The target is a DsbA family protein from Alphaproteobacteria, possibly a single domain of it. The site combines β-strands, neighboring loops and parts of helices, offering both exposed backbone and nonpolar side chains. The binder is a 125-residue nanobody.

Target sequence: MIPHLVYFADPMCSWCWGFSPAIDAIARSHPDLPIRLVLGGLRPFTETPMDEQAKAKTRQHWQHVEAASGQPFDYGFFDRESFVYDTEPAARAVVAARRLDAGHAFPLNRRIAHAFYAENRDVTDPNVLISLAAEEGLEAEAFAAVLNDDATREETLADFAVSQASGVTGFPTLVAGPAAENRADYVAVAIGFRQTEAVLEAVGQFLRNNAS

Starting nanobody: DVQLVESGGGLVQPGGSLRLSCAASGRISFGTPMGWFRQAPGKEREFVVAIRGRIIIPDAVSLEGRFTISRDNAKNTVYLQINSLRPEDTAVYYCASAKGSDFRGASNPESYDYWGQGTLVTVSS

Computed backbone of the complex, before any changes:
Amino acid sequence: MIPHLVYFADPMCSWCWGFSPAIDAIARSHPDLPIRLVLGGLRPFTETPMDEQAKAKTRQHWQHVEAASGQPFDYGFFDRESFVYDTEPAARAVVAARRLDAGHAFPLNRRIAHAFYAENRDVTDPNVLISLAAEEGLEAEAFAAVLNDDATREETLADFAVSQASGVTGFPTLVAGPAAENRADYVAVAIGFRQTEAVLEAVGQFLRNNAS
Amino acid sequence: DVQLVESGGGLVQPGGSLRLSCAASGRISFGTPMGWFRQAPGKEREFVVAIRGRIIIPDAVSLEGRFTISRDNAKNTVYLQINSLRPEDTAVYYCASAKGSDFRGASNPESYDYWGQGTLVTVSS
């Protein structure tokens, strides 16, 4: 039995951005505890630009996430005249990184979220995604090829399907497994945003329940 | 339409263990949220644990891992294993189920559409 975490997330999900400190704290406190990232698909294949009502609602939402999490936000995002909030390209970029080198999935996921929320960069643009992957040490030409590969697109859709089949109804969702009483089940560490201290306590409790 | 019937309650000594059952008379799909709640005399009904799909949603640190939910799909039954019982665990225990897949806030009683009649657990002092 190998204790591990599964993290259902999307790099363009604001609560996932708010949850980043909790994920970082787990990695620091439990460096040998595996965490598997599953791209959940927040709003893939959206085609309609945000209107002014959507922008106003989203701005208030970002303010709430900032207040709860302390994560930085660049509100210059809302000065964009026309933005199509399609989450598929950024999710696929993380899957492409995973296909090239599994160890790059989390770093690129984090880098994309920072670029989107804290730097006001358009992470729906493949050229931005390739540049961010290069910053994380992935070879740009190889990454671009994998990003455009049909197999990568299919694997991204499979991640979305895994999230739905797992009973995940929103992001972030963090689960720990296998459960002590049933090795086929997982225990929720976070359903939605939780403060870092609470998350660390829940992970610690899971590990104590699985000791022996 | 689902009918839920709890069983397995009774009198137990502190430190003991008890397994409650919740038998469903309607079909319970894999993704249907199922929860256990309890209500001590004079208190509000409180969340104990839930399961949706393969994800167990525990009450936070207050339960210290003493409460475990499991499911037997062949018997259409959900179980609550209660270990290291304490006098404050004395309550009527209720099984609950959500109507469909649109489940939010597993700890909120308002998220559940179907409820059993409850089974009494008494932990002697």

Numbering runs sequentially along each chain, with no antibody scheme. All structures and outcomes here are computed: a model's score for the interface judges each mutant, and nothing is measured.

At the start, the nanobody binds through its CDR2 loop. Arg54 and Ile56 form backbone hydrogen bonds with target Tyr186, and Ile56 also with target Ala188. Ile55 rests on target Val175 and Ala188, and Pro58 on target Val187. All substitutions are in the nanobody, and the starting design is the first running best.

## Mutant 1

What happens with valine in place of Arg52, tyrosine in place of Pro58, valine in place of Ser101 and leucine in place of Phe103?

Prediction: The mutant ranks higher and becomes the running best. The pose shifts, and Val52 gives up arginine's hydrogen bond to target Gly167. In CDR3, where Phe103 had no steady contact, Leu103 bonds backbone to backbone with Gly167 and packs against target Val168 and Ile191. Tyr58 stays on target Val187, Val101 grazes the target, and Asp102 gains a hydrogen bond to target Thr169. Recruiting CDR3 plausibly explains the gain.

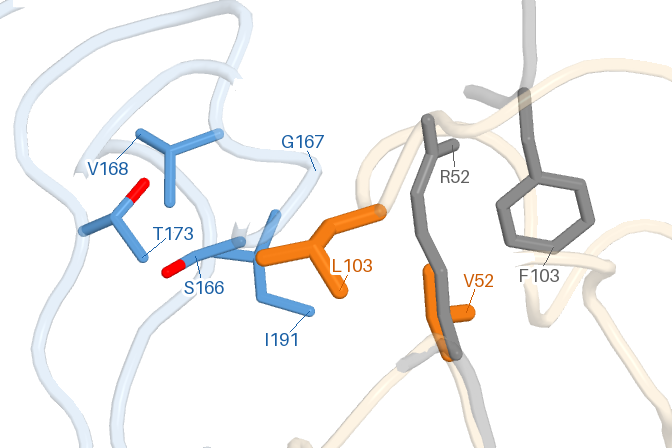
Leucine in place of Phe103 and valine in place of Arg52 near target Gly167 and Ile191, with old side chains gray, new ones orange and the target blue. In every panel, a dashed line is a polar contact in that particular model; some don't hold up in repeat predictions, and the text doesn't count them.

## Mutant 2

How does the design fare with serine in place of Gly31, glycine in place of both Val52 and Ile55, and threonine in place of Ile57?

Prediction: Binding is predicted to weaken. The pose changes, and none of the four new residues holds a steady contact. Ile55 had covered target Val175, and Ile57 target Ile191; glycine and polar threonine probably offer these nonpolar groups too little.

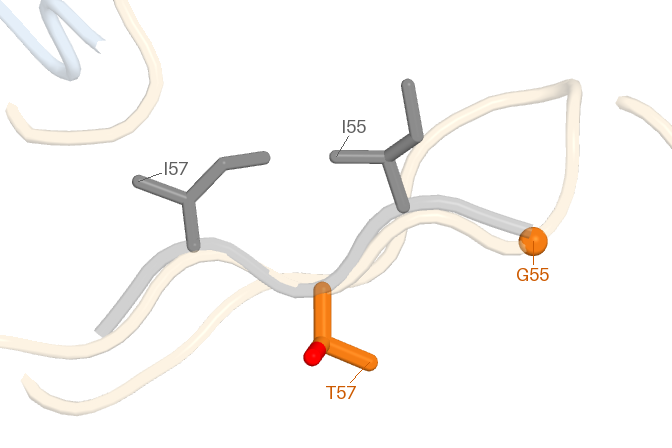
Glycine in place of Ile55 and threonine in place of Ile57, with no target residue close enough to draw.

## Mutant 3

What about threonine in place of Ser29, glycine in place of Ile55 and leucine in place of Pro109?

Prediction: The calculation strongly disfavors this, and finds no reliable pose. Of the three original residues, only Ile55 touched the target steadily. Glycine has no side chain to cover target Val175 and loosens the backbone, making it the likeliest cause.

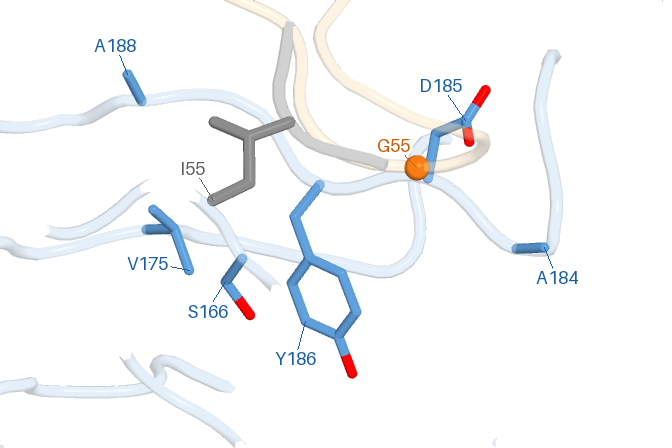
Glycine in place of Ile55, near target Val175 and Ala188.

## Mutant 4

What follows from valine in place of Arg54, glycine in place of Ile56, histidine in place of Ile57 and threonine in place of Asp102?

Prediction: The mutant ranks far lower, with its placement uncertain. Positions 54 and 56 paired with the backbone of target Tyr186, Ile57 packed against target Ile191, and Asp102 bonded to target Thr169. Flexible glycine may unsettle the pairing, though any of the four could contribute.

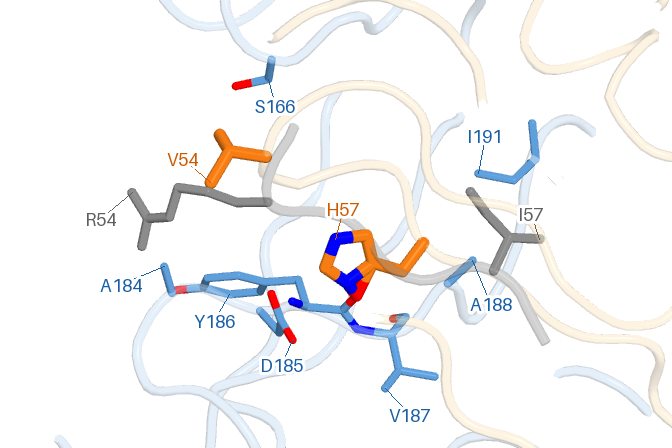
Valine in place of Arg54 and histidine in place of Ile57, near target Tyr186 and Ile191.

## Mutant 5

And leucine in place of Ile56, asparagine in place of Asp102 and valine in place of Arg104?

Prediction: This is far inferior by the score, and no dependable pose emerges. Asp102 and Arg104 both hydrogen-bonded to target Thr169, which valine's side chain cannot do. Leucine also lacks the β-branching that suits Ile56 to strand pairing.

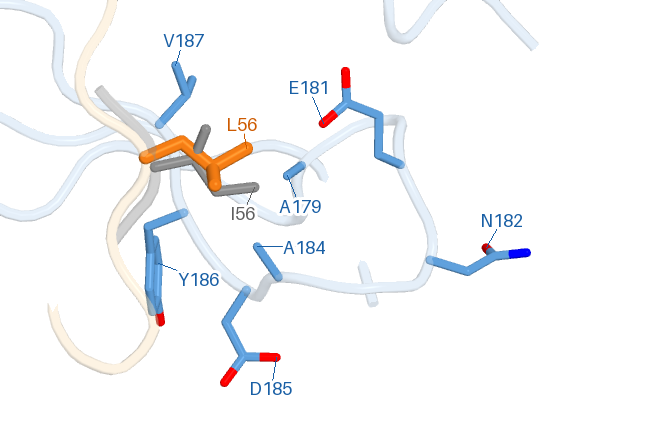
Leucine in place of Ile56, beside target Asp185 and Tyr186.

## Mutant 6

What comes of tyrosine in place of Arg54 and tryptophan in place of both Ile56 and Ile57?

Prediction: Binding is predicted to weaken greatly, and the model cannot settle on a pose. These positions lay along target Tyr186, Ala188 and Ile191. Three large rings may crowd a segment whose backbone must approach the target closely.

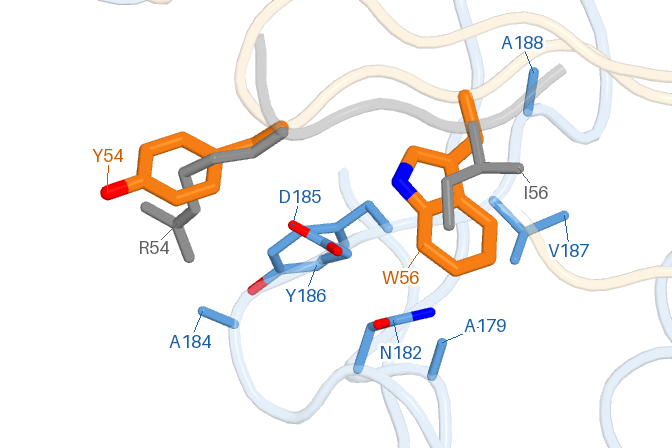
Tryptophan in place of Ile56 and tyrosine in place of Arg54, near target Asp185 and Tyr186.

## Mutant 7

What is the effect of threonine in place of Ser29, serine in place of Phe30, valine in place of Ile57 and lysine in place of Gly100?

Prediction: The calculation favors this mutant, which becomes the running best. Val57, still nonpolar and β-branched, keeps the contact with target Ile191, and Asp102 now also packs against target Thr169. The other three positions have no steady contact before or after, so the contacts explain little of the gain.

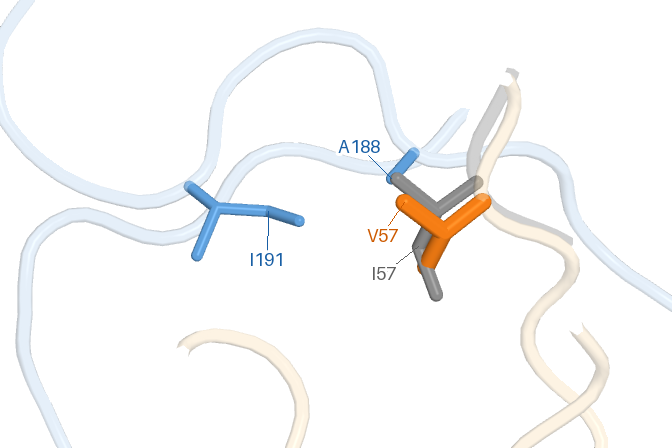
Valine in place of Ile57, beside target Ala188 and Ile191.

## Mutant 8

What if we put leucine in place of Val57, asparagine in place of Asp102, alanine in place of Leu103 and histidine in place of Arg104?

Prediction: The mutant ranks much lower and has no trustworthy pose. Val57 and Leu103 both touched target Ile191, while Asp102 and Arg104 met target Thr169 and Gly170. Alanine is probably too short to replace leucine's packing, although its effect is not isolated.

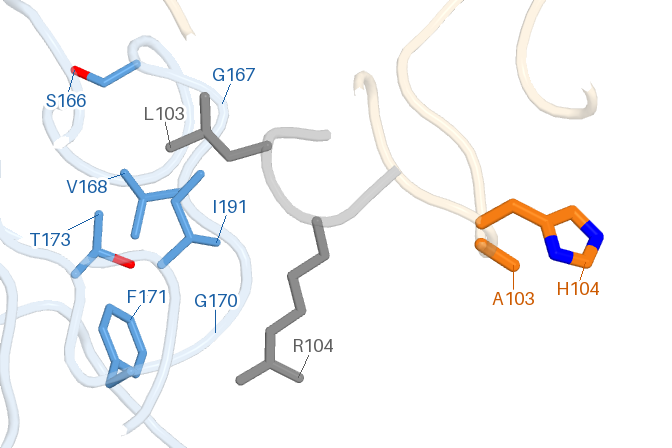
Alanine in place of Leu103 and histidine in place of Arg104, near target Gly167, Gly170 and Ile191.

## Mutant 9

Where does the design land with serine in place of Gly53, leucine in place of Lys99 and isoleucine in place of Asn108?

Prediction: Binding is predicted to strengthen, making this the running best. Gly53 had no steady contact, whereas Ser53 hydrogen-bonds to the backbone of target Ala165 and packs against target Ser166. A small hydroxyl suits exposed backbone and may account for the gain. Positions 99 and 108 still make no steady contact. Framework Thr68 now meets target Glu181, while Leu103 loses its packing against target Gly167 and Val168.

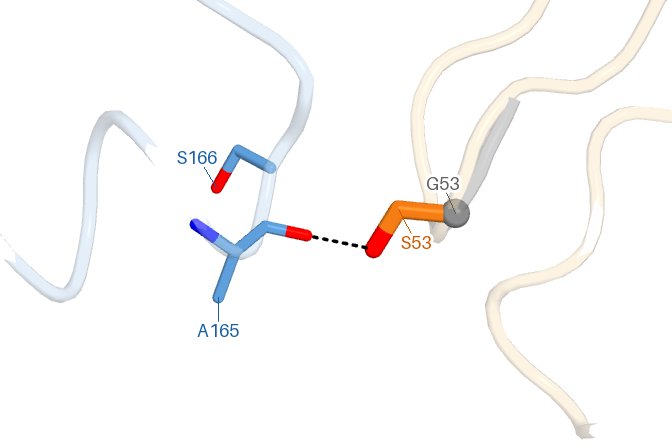
Serine in place of Gly53, beside target Ala165 and Ser166.

## Mutant 10

What results from leucine in place of Arg54, phenylalanine in place of Ile56, glutamine in place of Leu103 and histidine in place of Arg104?

Prediction: By the score it is far inferior, with no credible pose. The substitutions affect both the CDR2 pairing with target Tyr186 and the CDR3 contacts with target Thr169 and Ile191. Polar glutamine seems a poor partner for Ile191.

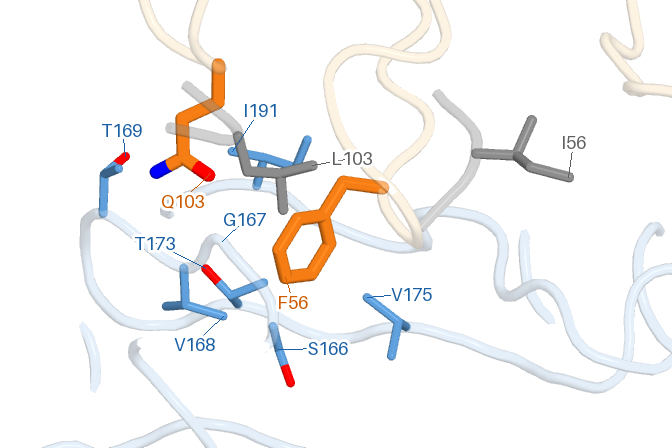
Phenylalanine in place of Ile56 and glutamine in place of Leu103, with target Gly167, Val175 and Ile191.

## Mutant 11

How about threonine in place of Val57, arginine in place of Lys100, glutamate in place of Arg104 and glycine in place of Ser111?

Prediction: It is heavily disfavored by the calculation, and its pose is unresolved. Threonine matches valine's shape but adds a hydroxyl at the position that met target Ile191. Glutamate reverses the charge of a residue that bonded to target Thr169. Either could matter, whereas positions 100 and 111 had no steady contact.

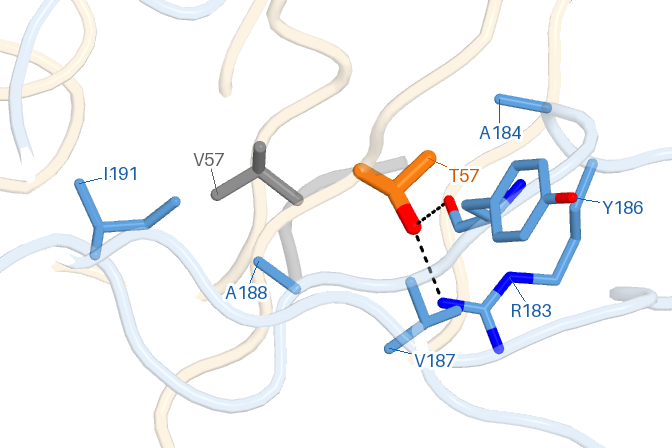
Threonine in place of Val57, near target Ala188 and Ile191.

## Mutant 12

What happens with asparagine in place of Val52, tyrosine in place of both Val57 and Val101, and threonine in place of Leu103?

Prediction: The ranking drops sharply, and no pose is convincing. Val52 and Val101 only brushed the target around Gly167. Both nonpolar partners of target Ile191 are replaced, one by a bulky ring and one by a short polar group, which probably spoils the fit.

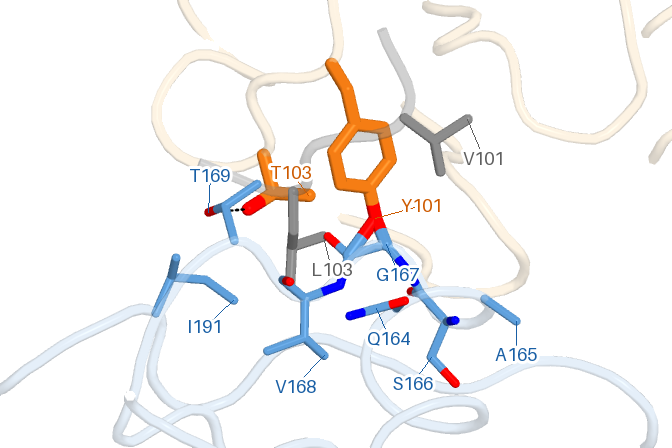
Tyrosine in place of Val101 and threonine in place of Leu103, near target Gly167 and Ile191.

## Mutant 13

And with alanine in place of Ile56, phenylalanine in place of Tyr58, glutamate in place of Asp102 and asparagine in place of Leu103?

Prediction: Much weaker binding is predicted, without a reliable pose. Phenylalanine keeps the ring that met target Val187, and glutamate keeps the charge beside target Thr169. The likelier suspects are alanine, a poorer strand former, and asparagine, a polar replacement opposite target Ile191.

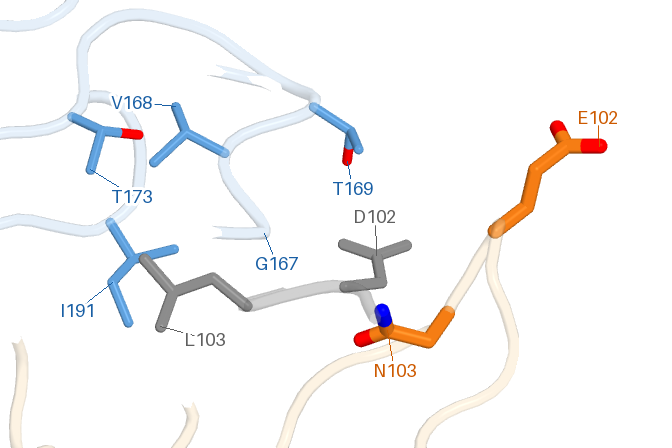
Glutamate in place of Asp102 and asparagine in place of Leu103, near target Thr169 and Ile191.

## Mutant 14

What comes of lysine in place of Ile51, glutamine in place of Ile55, phenylalanine in place of Val57 and leucine in place of Tyr58?

Prediction: The mutant ranks far lower. The pose shifts, and Lys51 forms a salt bridge with target Asp185, which isoleucine only grazed. Gln55 and Phe57 take over the backbone pairing with target Tyr186 from positions 54 and 56, while Leu58 moves from target Val187 to Ala188 and Ile191. The strand seems to slip by one residue, into an arrangement that the new contacts do not redeem.

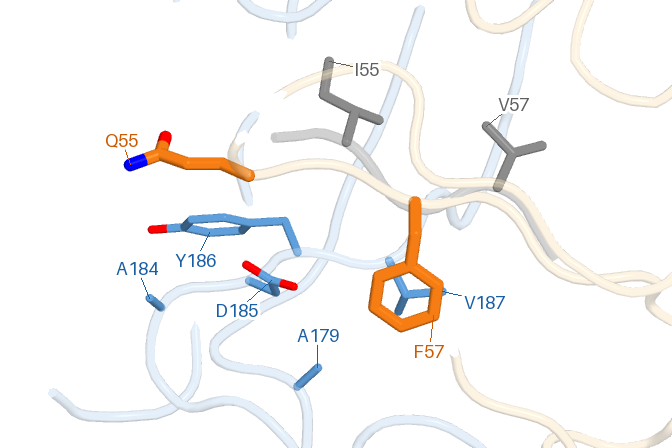
Phenylalanine in place of Val57 and glutamine in place of Ile55, along target Asp185, Tyr186 and Val187.

## Mutant 15

What about threonine in place of both Val52 and Ile56, with arginine in place of Ser53?

Prediction: The calculation strongly disfavors it. Thr56 preserves the backbone bonds to target Tyr186 and Ala188, and position 52 remains marginal. Arg53 only skims target Ala165, losing serine's hydrogen bond. That loss may contribute, but the contacts hardly explain so large a drop.

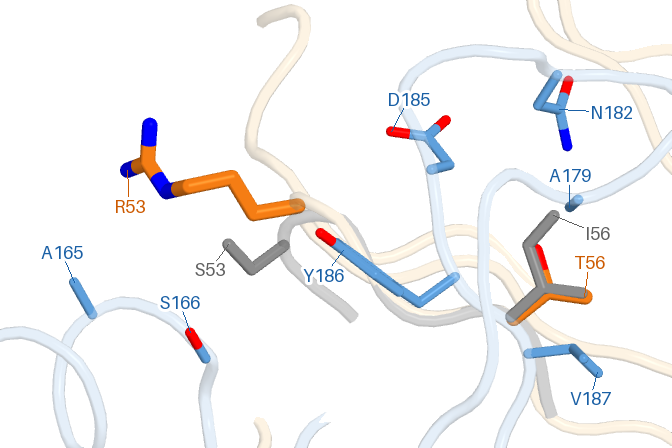
Threonine in place of Ile56 and arginine in place of Ser53, near target Tyr186 and Ala165.

## Mutant 16

How does the design fare with glycine in place of Ser53, asparagine in place of Arg54, tyrosine in place of Ile56 and lysine in place of Arg104?

Prediction: It is much inferior by the score. The strand pairing survives, Asn54 bonds to the backbone of target Ala184, and Tyr56 adds packing and a hydrogen bond to target Asp185. However, Gly53 loses the bond to target Ala165, and Lys104 the bond to target Thr169. Those losses may outweigh the additions.

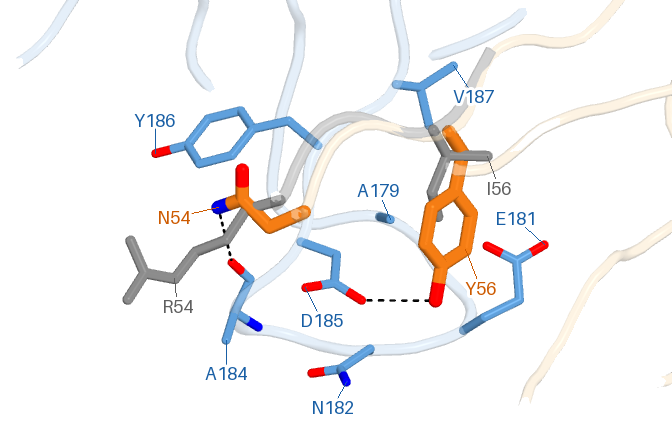
Tyrosine in place of Ile56 and asparagine in place of Arg54, near target Ala184, Asp185 and Tyr186.

## Mutant 17

What follows from phenylalanine in place of Ile51, leucine in place of Arg54 and tyrosine in place of Leu103?

Prediction: Binding is predicted to weaken markedly, and the pose is uncertain. Ile51 only grazed target Asp185, and Arg54 paired through its backbone. Tyrosine may fit poorly where leucine met target Ile191, consistent with the starting Phe103 making no steady contact.

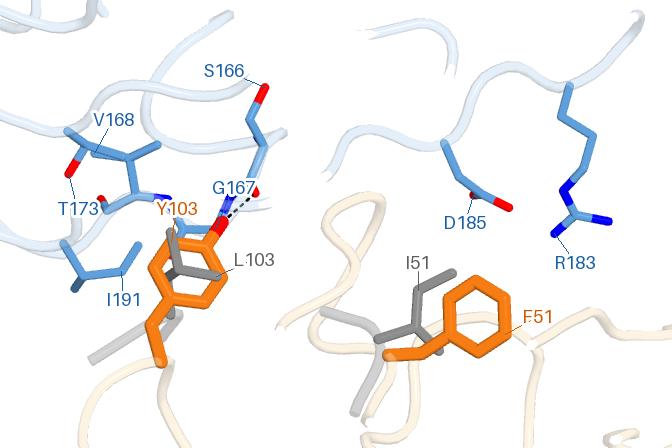
Tyrosine in place of Leu103 and phenylalanine in place of Ile51, with target Gly167, Asp185 and Ile191.

## Mutant 18

What is the effect of isoleucine in place of Val52, threonine in place of Ser53, asparagine in place of Val101 and leucine in place of Gly105?

Prediction: The mutant ranks about level, so the running best stands. Thr53 keeps a hydroxyl and the bond to the backbone of target Ala165. Asn101 adds another bond there, with no evident net benefit. Ile52 remains peripheral, and position 105 has no steady contact.

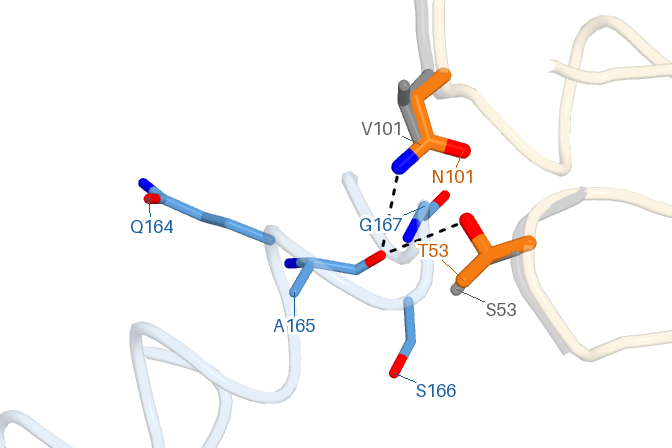
Asparagine in place of Val101 and threonine in place of Ser53, near target Ala165 and Ser166.

## What the target wants

The best design overall is mutant 9, which also carries the substitutions of mutants 1 and 7. It ranks far above the start, and its interface is predicted with confidence.

Final nanobody: DVQLVESGGGLVQPGGSLRLSCAASGRITSGTPMGWFRQAPGKEREFVVAIVSRIIVYDAVSLEGRFTISRDNAKNTVYLQINSLRPEDTAVYYCASALKVDLRGASIPESYDYWGQGTLVTVSS

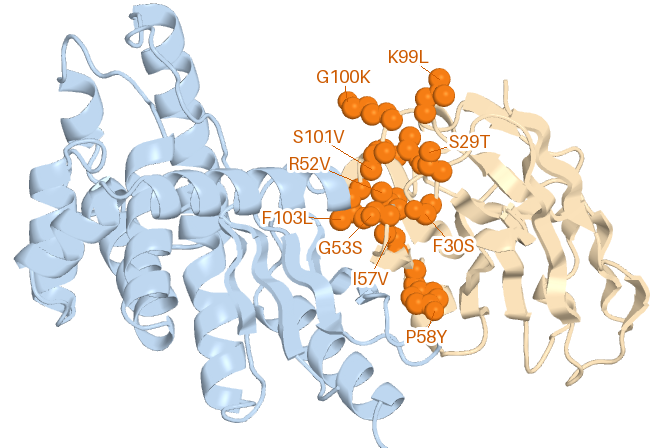
The final complex, with the target pale blue, the nanobody pale orange and side chains that differ from the start as orange spheres.

Every mutant combines substitutions, so preferences at single positions are inferences. The predictions favor a CDR2 strand in which Arg54 and Ile56 pair with the target backbone at Tyr186 and Ala188. Around that pairing they favor nonpolar packing: Ile55 on target Val175 and Ala188, valine or isoleucine at 57 on target Ile191, and Tyr58 on target Val187. Position 53 suits serine or threonine, whose hydroxyl can reach the backbone of target Ala165.

In CDR3, they favor Leu103, which bonds to the backbone of target Gly167 and shares target Ile191, flanked by Asp102 and Arg104 hydrogen-bonding to target Thr169.

The calculation argues against glycine at 55 or 56, bulky rings at 56 or 57, and polar, tiny or aromatic replacements for Leu103. Extra contacts do not appear to pay when they come with a slipped strand or the loss of existing hydrogen bonds.